# Side-chain changes in a nanobody designed against a prolyl-tRNA synthetase associated protein

The target is a prolyl-tRNA synthetase associated domain-containing protein from Lactobacillales.

Target sequence: MDTTEYELAQLNKELMDTIRLLRIPYKIVEHPPATTTEEADAFIDGHQGVRTKNLFLTNKRKSAFFLIVMDDKKRLDIHHFKNLIGSQSRIKLTSSETAIKKMKLPPGLISIFGLPYNADKDVQVFFDQEILEEEYLTFHPNINTQTIFLKKADTLELIKHYGYDIQVIAL

Starting nanobody, the first template (numbered sequentially, like the target): EVQLVESGGGLVQAGGSLRLFCAASGFTVSKSHMAWLRQAPGKRREWVALILKKGTIRYADSVKDRFTISRDNAKNTVSLQMNSLKPEDTAIYFCARIGVPTGGLWGQGTQVTVSS

This is the structural model for those sequences.
Amino acid sequence: MDTTEYELAQLNKELMDTIRLLRIPYKIVEHPPATTTEEADAFIDGHQGVRTKNLFLTNKRKSAFFLIVMDDKKRLDIHHFKNLIGSQSRIKLTSSETAIKKMKLPPGLISIFGLPYNADKDVQVFFDQEILEEEYLTFHPNINTQTIFLKKADTLELIKHYGYDIQVIAL
Amino acid sequence: EVQLVESGGGLVQAGGSLRLFCAASGFTVSKSHMAWLRQAPGKRREWVALILKKGTIRYADSVKDRFTISRDNAKNTVSLQMNSLKPEDTAIYFCARIGVPTGGLWGQGTQVTVSS
Repeated sequence: MDTTEYELAQLNKELMDTIRLLRIPYKIVEHPPATTTEEADAFIDGHQGVRTKNLFLTNKRKSAFFLIVMDDKKRLDIHHFKNLIGSQSRIKLTSSETAIKKMKLPPGLISIFGLPYNADKDVQVFFDQEILEEEYLTFHPNINTQTIFLKKADTLELIKHYGYDIQVIAL
Repeated sequence: EVQLVESGGGLVQAGGSLRLFCAASGFTVSKSHMAWLRQAPGKRREWVALILKKGTIRYADSVKDRFTISRDNAKNTVSLQMNSLKPEDTAIYFCARIGVPTGGLWGQGTQVTVSS
């Protein structure tokens, strides 16, 4: 059964078509899926860019959705995040089913590149301020065997192109 | 000019062994992250084994404990020792350099055919 992999290849193609249409400069490196931090670092060593993680969270009622972009090496303190956004409800990671429904990407591939598929436009986007000190950010371009390098400024403009505001927080 | 040339493939009965070689030119193997991939007929290319610059090694679950990746810095080569071969190991095997912008260099590869 390769339907999901076919779908991810289509999502990769759509992303790359958008990047090229918008004339965003990029670099892609190919690698196996990383299973450790050492591998993830090794697969991009010699290239300027910080690995990001993209965490997709929701509240208890599933009435609000949050996409947090931060340094892959940092750990999210969900309690701290909850307090920063003033939520009365518990905040938790989204389920695989919800992530695919909201963003078309499975949890291991969730990123800002899922934003065009969020039909309800109900995802709020947050960047950890530390990651914005970097000139280049890296992501998986909807497949985990590639890493795409984008300028931070272009990344922020792409999110705005998708129709989303960006909130900067101190995590 | 970067080149990778795979060799050592052939026909072998199930349970047998083969050793594959990858000769590299235009770059230094010991300063690079290297891998073996394979592609079976009608299937996608898959990662089989990797060796990082610092010597860290990882195998795909399907070949773990049967395959051994190694490198010879003096000859600038990477090898894949394949033991206890199974018919499902039948594929074209490719040597690759991980994490380069032009993608891995995949020459013609070397055919491994495992008969039952």

All structures and effects on binding described here are computed by a model rather than measured.

## CDR2 at the target's helix, CDR3 at its strand

The first mutant carries L52->T in the binder's CDR2, where the leucine lies against E38, E39 and A42 of a target helix. Predicted affinity is far lower, and the template is kept. The model cannot place this mutant on the target with confidence. Threonine is shorter and more polar than leucine, and probably cannot cover the small A42 and the hydrocarbon stems of the glutamates.

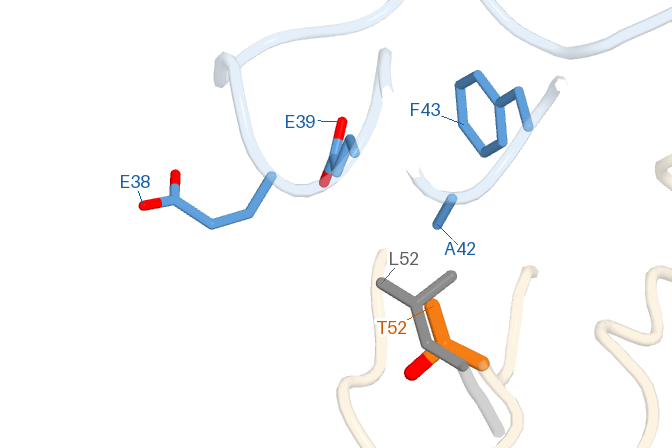
The change L52->T beside the target's E38, E39, A42 and F43, with the old side chain in gray, the new one in orange and target residues in blue. The close-ups each come from a single predicted structure, whose polar contacts are dashed; the text follows the consensus of the predictions, so the two can differ.

In CDR3, P101->V replaces a proline that rests on the target's strand residues K27 and V29 and on its loop residue H47. Predicted affinity is about the same, so proline stays. Valine retains only the contact with K27, which suggests that the proline's other contacts contribute little.

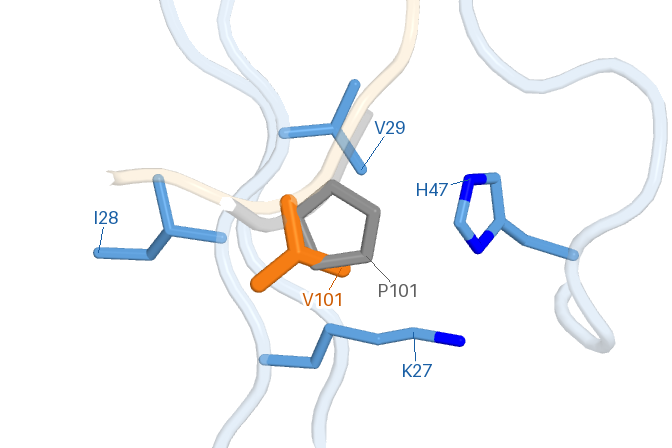
The change P101->V, shown with K27, I28, V29 and H47 of the target.

P101->F puts an aromatic ring in place of the same proline, over the target's K27, V29 and H47. This mutant is predicted to bind better and becomes the template. Phenylalanine keeps the proline's partners and also reaches the target's F149, although the binder's L50 loses contact with the target's F43. A broad, flat ring probably covers this patch more fully than a compact side chain can.

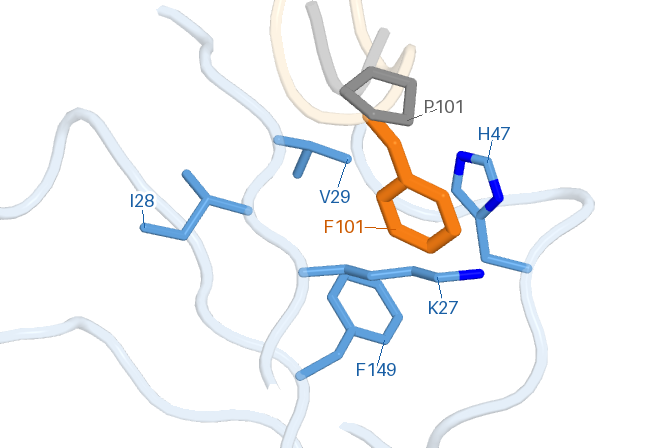
The change P101->F among the target's K27, I28, V29, H47 and F149.

The next mutant combines T56->I with F101->G. In the template, the CDR2 threonine touches and hydrogen bonds to the target's E38, while the phenylalanine covers the patch from K27 to F149. The pair is a poorer predicted binder and is set aside. Isoleucine still touches E38 but cannot hydrogen bond to it, and glycine only grazes the target. The binder's L52 also loses E38, while its L50 regains F43. Removing the ring is a plausible cause, but the two changes cannot be separated here.

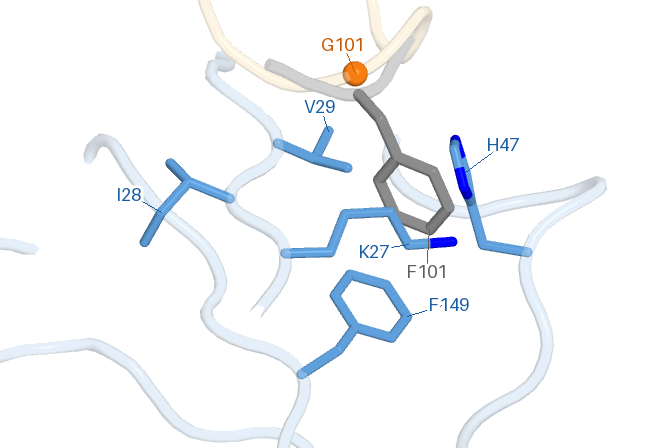
The F101->G change of the double mutant, with the target's K27, I28, V29, H47 and F149.

L50->I alters a CDR2 leucine that, in this template, leans on the target's loop residue P32. The model finds the mutant about as likely to bind, and leucine is retained. Isoleucine meets E39 and F43 of the target helix instead. The two isomers seem to offer comparable nonpolar surface, even though they touch different neighbours.

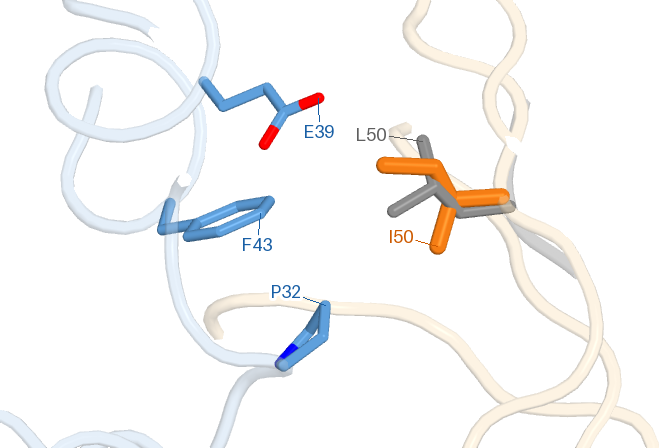
The change L50->I, with the target's P32, E39 and F43.

F101->M exchanges the ring that spans the target's K27, V29, H47 and F149 for a flexible, nonpolar chain. Predicted affinity decreases, and the template keeps phenylalanine. Methionine holds on to V29 alone, while the binder's L50 returns to the target's F43. Hydrophobicity by itself appears insufficient at position 101, where the breadth and rigidity of the ring probably matter too.

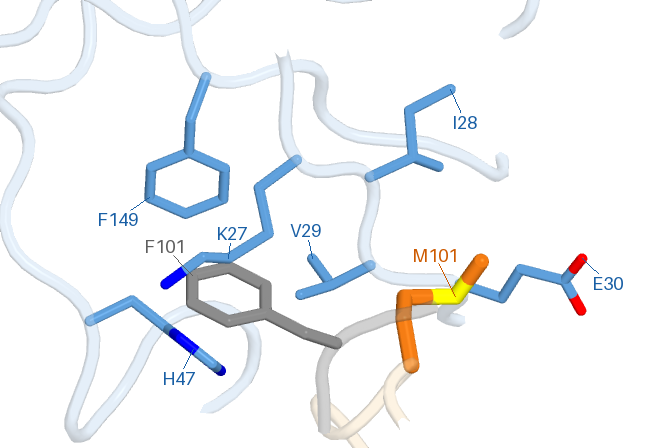
The change F101->M against K27, I28, V29, E30, H47 and F149 of the target.

## The target's P33–T35 loop and the middle of CDR3

R58->N shortens a well-connected CDR2 residue. The arginine hydrogen bonds to the target's T35 and P33 backbone, lies along T35 and E39, and forms a salt bridge with E39. Predicted affinity is essentially unchanged, and arginine stays. Asparagine hydrogen bonds to T35 and E39, and the binder's L50 gains contact with the target's E39 and F43. These interactions may offset those lost, so a positive charge does not seem essential here.

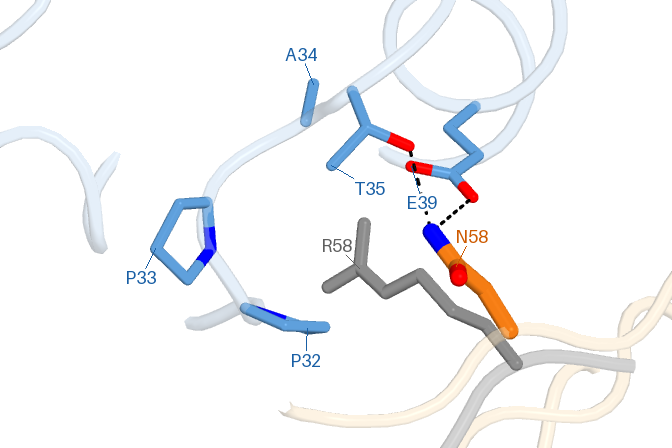
The change R58->N beside the target's P32, P33, A34, T35 and E39.

V100->Q affects a CDR3 valine that only brushes the target's I28, V29, E30 and H47. The mutant is predicted to bind about as well as the template and is not adopted. Glutamine is just as loosely engaged, and the binder's L50 again picks up the target's F43. With so little contact, position 100 is probably fairly indifferent to the polarity of its side chain.

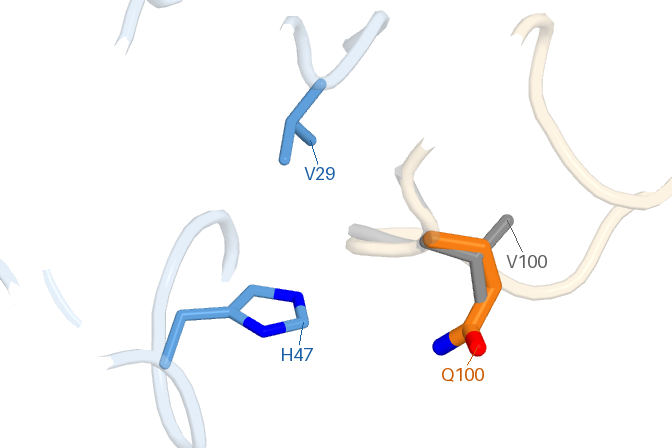
The change V100->Q near V29 and H47 of the target.

One residue along, F101->N substitutes a small amide for the ring on the target's K27, V29, H47 and F149. The mutant is predicted to bind worse, so phenylalanine remains. Asparagine touches only K27, and the renewed contact between the binder's L50 and the target's F43 does not make up the difference. As with methionine, the likely cost is incomplete coverage of the patch.

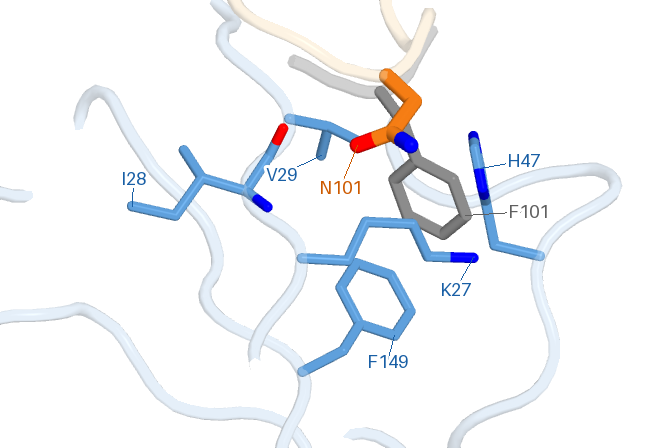
The change F101->N, shown with the target's K27, I28, V29, H47 and F149.

## The target's F43 and the surrounding surface

I98->L moves the branch point of a CDR3 side chain that sits against the target's H31, P32 and F43. Predicted affinity increases, and this mutant becomes the template. Leucine keeps only F43, which the binder's L50 now also touches, while the binder's H33 loses its hydrogen bond to the backbone of the target's A42. The contacts do not readily explain the gain. Leucine may simply fit more comfortably against the aromatic ring.

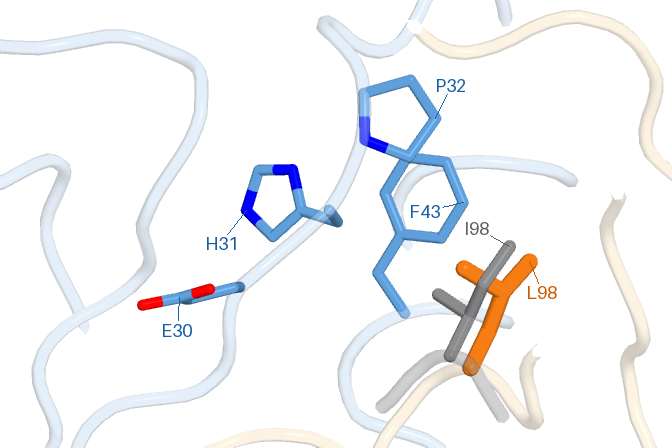
The change I98->L with the target's E30, H31, P32 and F43.

L98->Y and T102->F together introduce two aromatic residues into CDR3. The leucine rests on the target's F43, and the threonine makes a backbone-to-backbone hydrogen bond with the target's I28. By the model, this mutant is far less likely to bind, and neither change is kept. Tyrosine lies on H31 and P32 instead of F43, and the phenylalanine hardly meets I28, so the backbone bond is gone. Further away, the binder's R44 loses its salt bridge to the target's E5, W47 its contact with H31, and R58 its hydrogen bond to T35. Such scattered losses suggest that the added bulk shifts the whole binder, though either ring could be responsible.

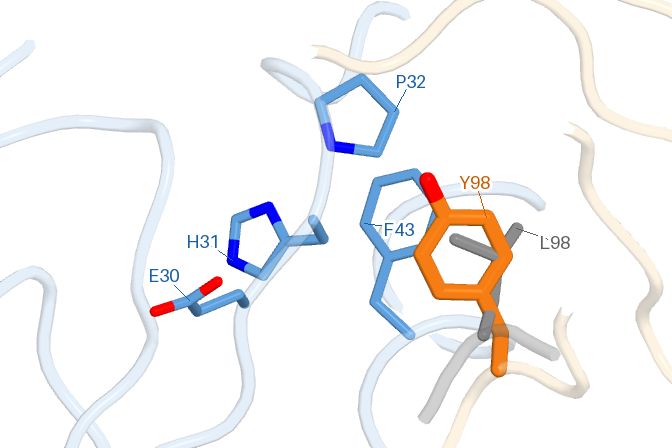
The L98->Y change of the double mutant, with E30, H31, P32 and F43 of the target.

R58->K preserves the charge of the arginine that links the target's P33, T35 and E39. Predicted affinity is lower, and the template is unchanged. Lysine keeps the salt bridge and packing with E39 and the hydrogen bond to T35, but gives up the P33 backbone bond and the packing on T35. Asparagine lacked those too at no apparent cost, albeit in an earlier template, so the contacts leave this result unexplained. Charge alone evidently does not reproduce what arginine offers.

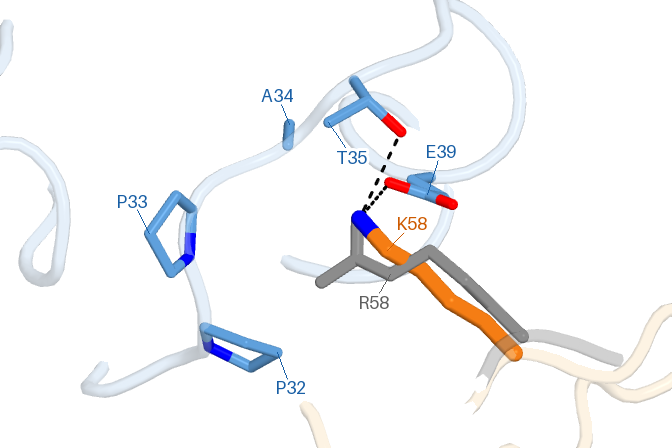
The change R58->K beside the target's P32, P33, A34, T35 and E39.

L50->D places an acid where the binder's leucine now lies against the target's F43. The mutant is a far poorer predicted binder and is discarded. No reliable bound arrangement emerges for it. Since isoleucine was tolerated, the likely problem is a carboxylate buried against an aromatic ring, perhaps made worse by repulsion from the target's nearby E39.

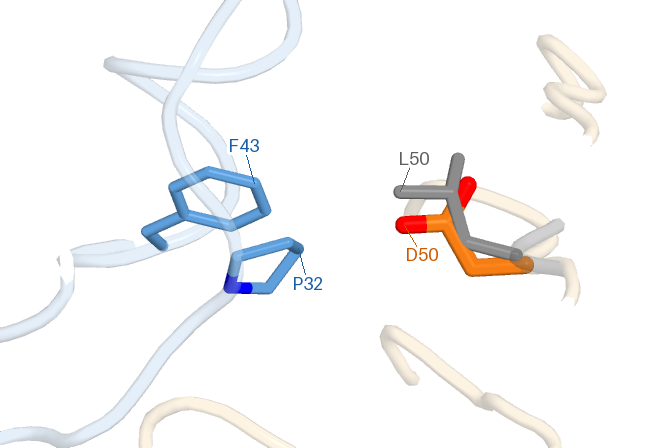
The change L50->D, with the mutant laid onto the template's pose next to the target's P32 and F43.

F101->K brings a positive charge to the site where the ring covers the target's K27, V29, H47 and F149. Predicted affinity decreases sharply, so the ring is retained. Lysine makes only glancing contact with the target's I28 and H47. It forfeits the packing, as methionine and asparagine partly did, and repulsion from K27 may explain why its penalty is larger.

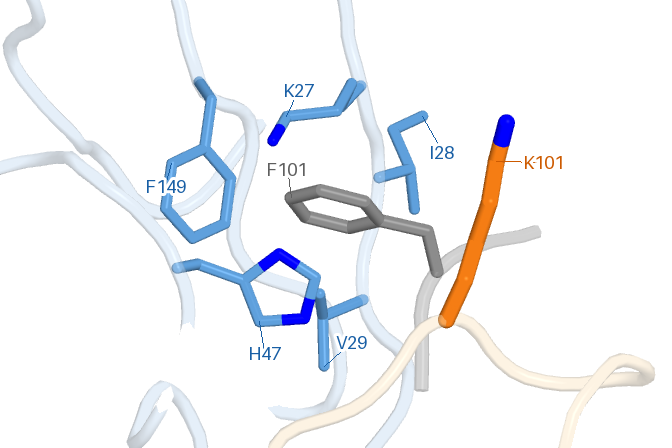
The change F101->K among K27, I28, V29, H47 and F149 of the target.

## Either end of the target's helix

G99->R adds a long, charged side chain to a CDR3 glycine whose backbone hydrogen bonds to the target's H47. The mutant is predicted to bind far worse and is not carried forward. That bond disappears, and the arginine merely skims the target's I28, V29 and E30. The binder's F101 also comes away from the target's V29 and F149, and its H33 no longer packs against D45. There is probably too little room for arginine, so that CDR3 is pushed out of place.

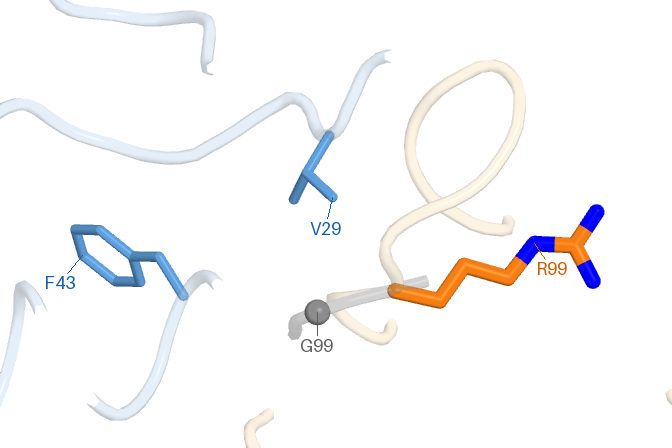
The change G99->R near the target's V29 and F43.

T56->K replaces the CDR2 threonine that touches and hydrogen bonds to the target's E38. Predicted affinity stays about level, and threonine is kept. Lysine lies against E38 without forming a hydrogen bond or a salt bridge. The threonine's bond therefore seems dispensable, and setting an opposite charge near a glutamate does not ensure that the two will pair.

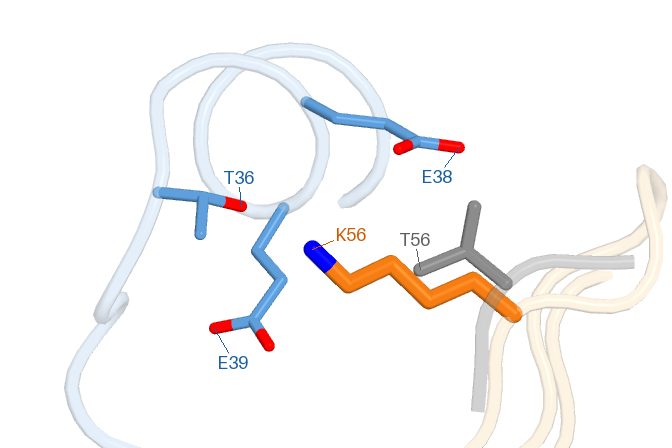
The change T56->K with T36, E38 and E39 of the target.

I57->T and G99->A are made together. The CDR2 isoleucine has no persistent contact with the target, while the glycine bonds through its backbone to the target's H47. Predicted affinity is higher, and both changes enter the template. Threonine likewise stays clear of the target, whereas alanine preserves the H47 bond and adds packing against F43. A methyl group plausibly fills a space too small for arginine, but neither change is tested alone, and T57 could contribute indirectly.

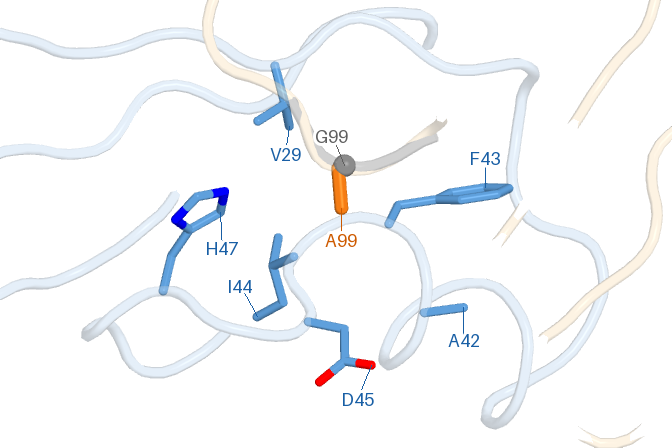
The G99->A change of the double mutant, with the target's V29, A42, F43, I44, D45 and H47.

## The assembled interface

The best design carries I57->T, I98->L, G99->A and P101->F. It is predicted to bind far better than the starting nanobody, and the model is confident in its interface.

Final sequence: EVQLVESGGGLVQAGGSLRLFCAASGFTVSKSHMAWLRQAPGKRREWVALILKKGTTRYADSVKDRFTISRDNAKNTVSLQMNSLKPEDTAIYFCARLAVFTGGLWGQGTQVTVSS

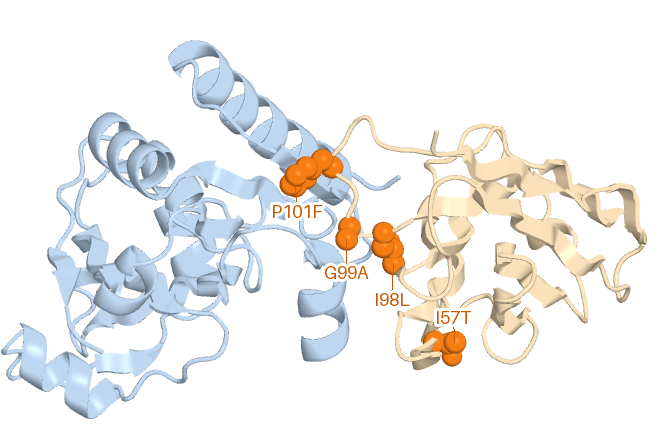
The whole final complex, with the target in pale blue, the binder in pale orange and the side chains that differ from the start as orange spheres.

The predictions favor a binder that covers the target's nonpolar surfaces with side chains of well-matched size. Binder position 101 does best with phenylalanine, spread across the target's K27, V29, H47 and F149. Around the target's F43, the favored residues are leucine or isoleucine at 50, leucine at 98, and a very small residue at 99, probably alanine, that preserves the backbone bond to H47. Leucine at 52 is favored against E38, E39 and A42 of the target helix.

Polar contacts complete the modelled interface. Binder position 58 engages the target's T35 and E39 about equally well with arginine or asparagine, and the backbone of T102 pairs with the target's I28. The binder's H33 and K53 meet the target's D45, its R44 pairs with E5, and its W47 lies over E30 to P32, although these residues are never varied. Positions 56 and 100 appear more permissive, accepting lysine and glutamine respectively.

The predictions argue most strongly against a charge in the closely packed sites, namely aspartate at 50, arginine at 99 or lysine at 101. They also disfavor shortening 52 to threonine, placing aromatic rings at 98 and 102 together, giving up the ring at 101, and treating lysine as a substitute for arginine at 58.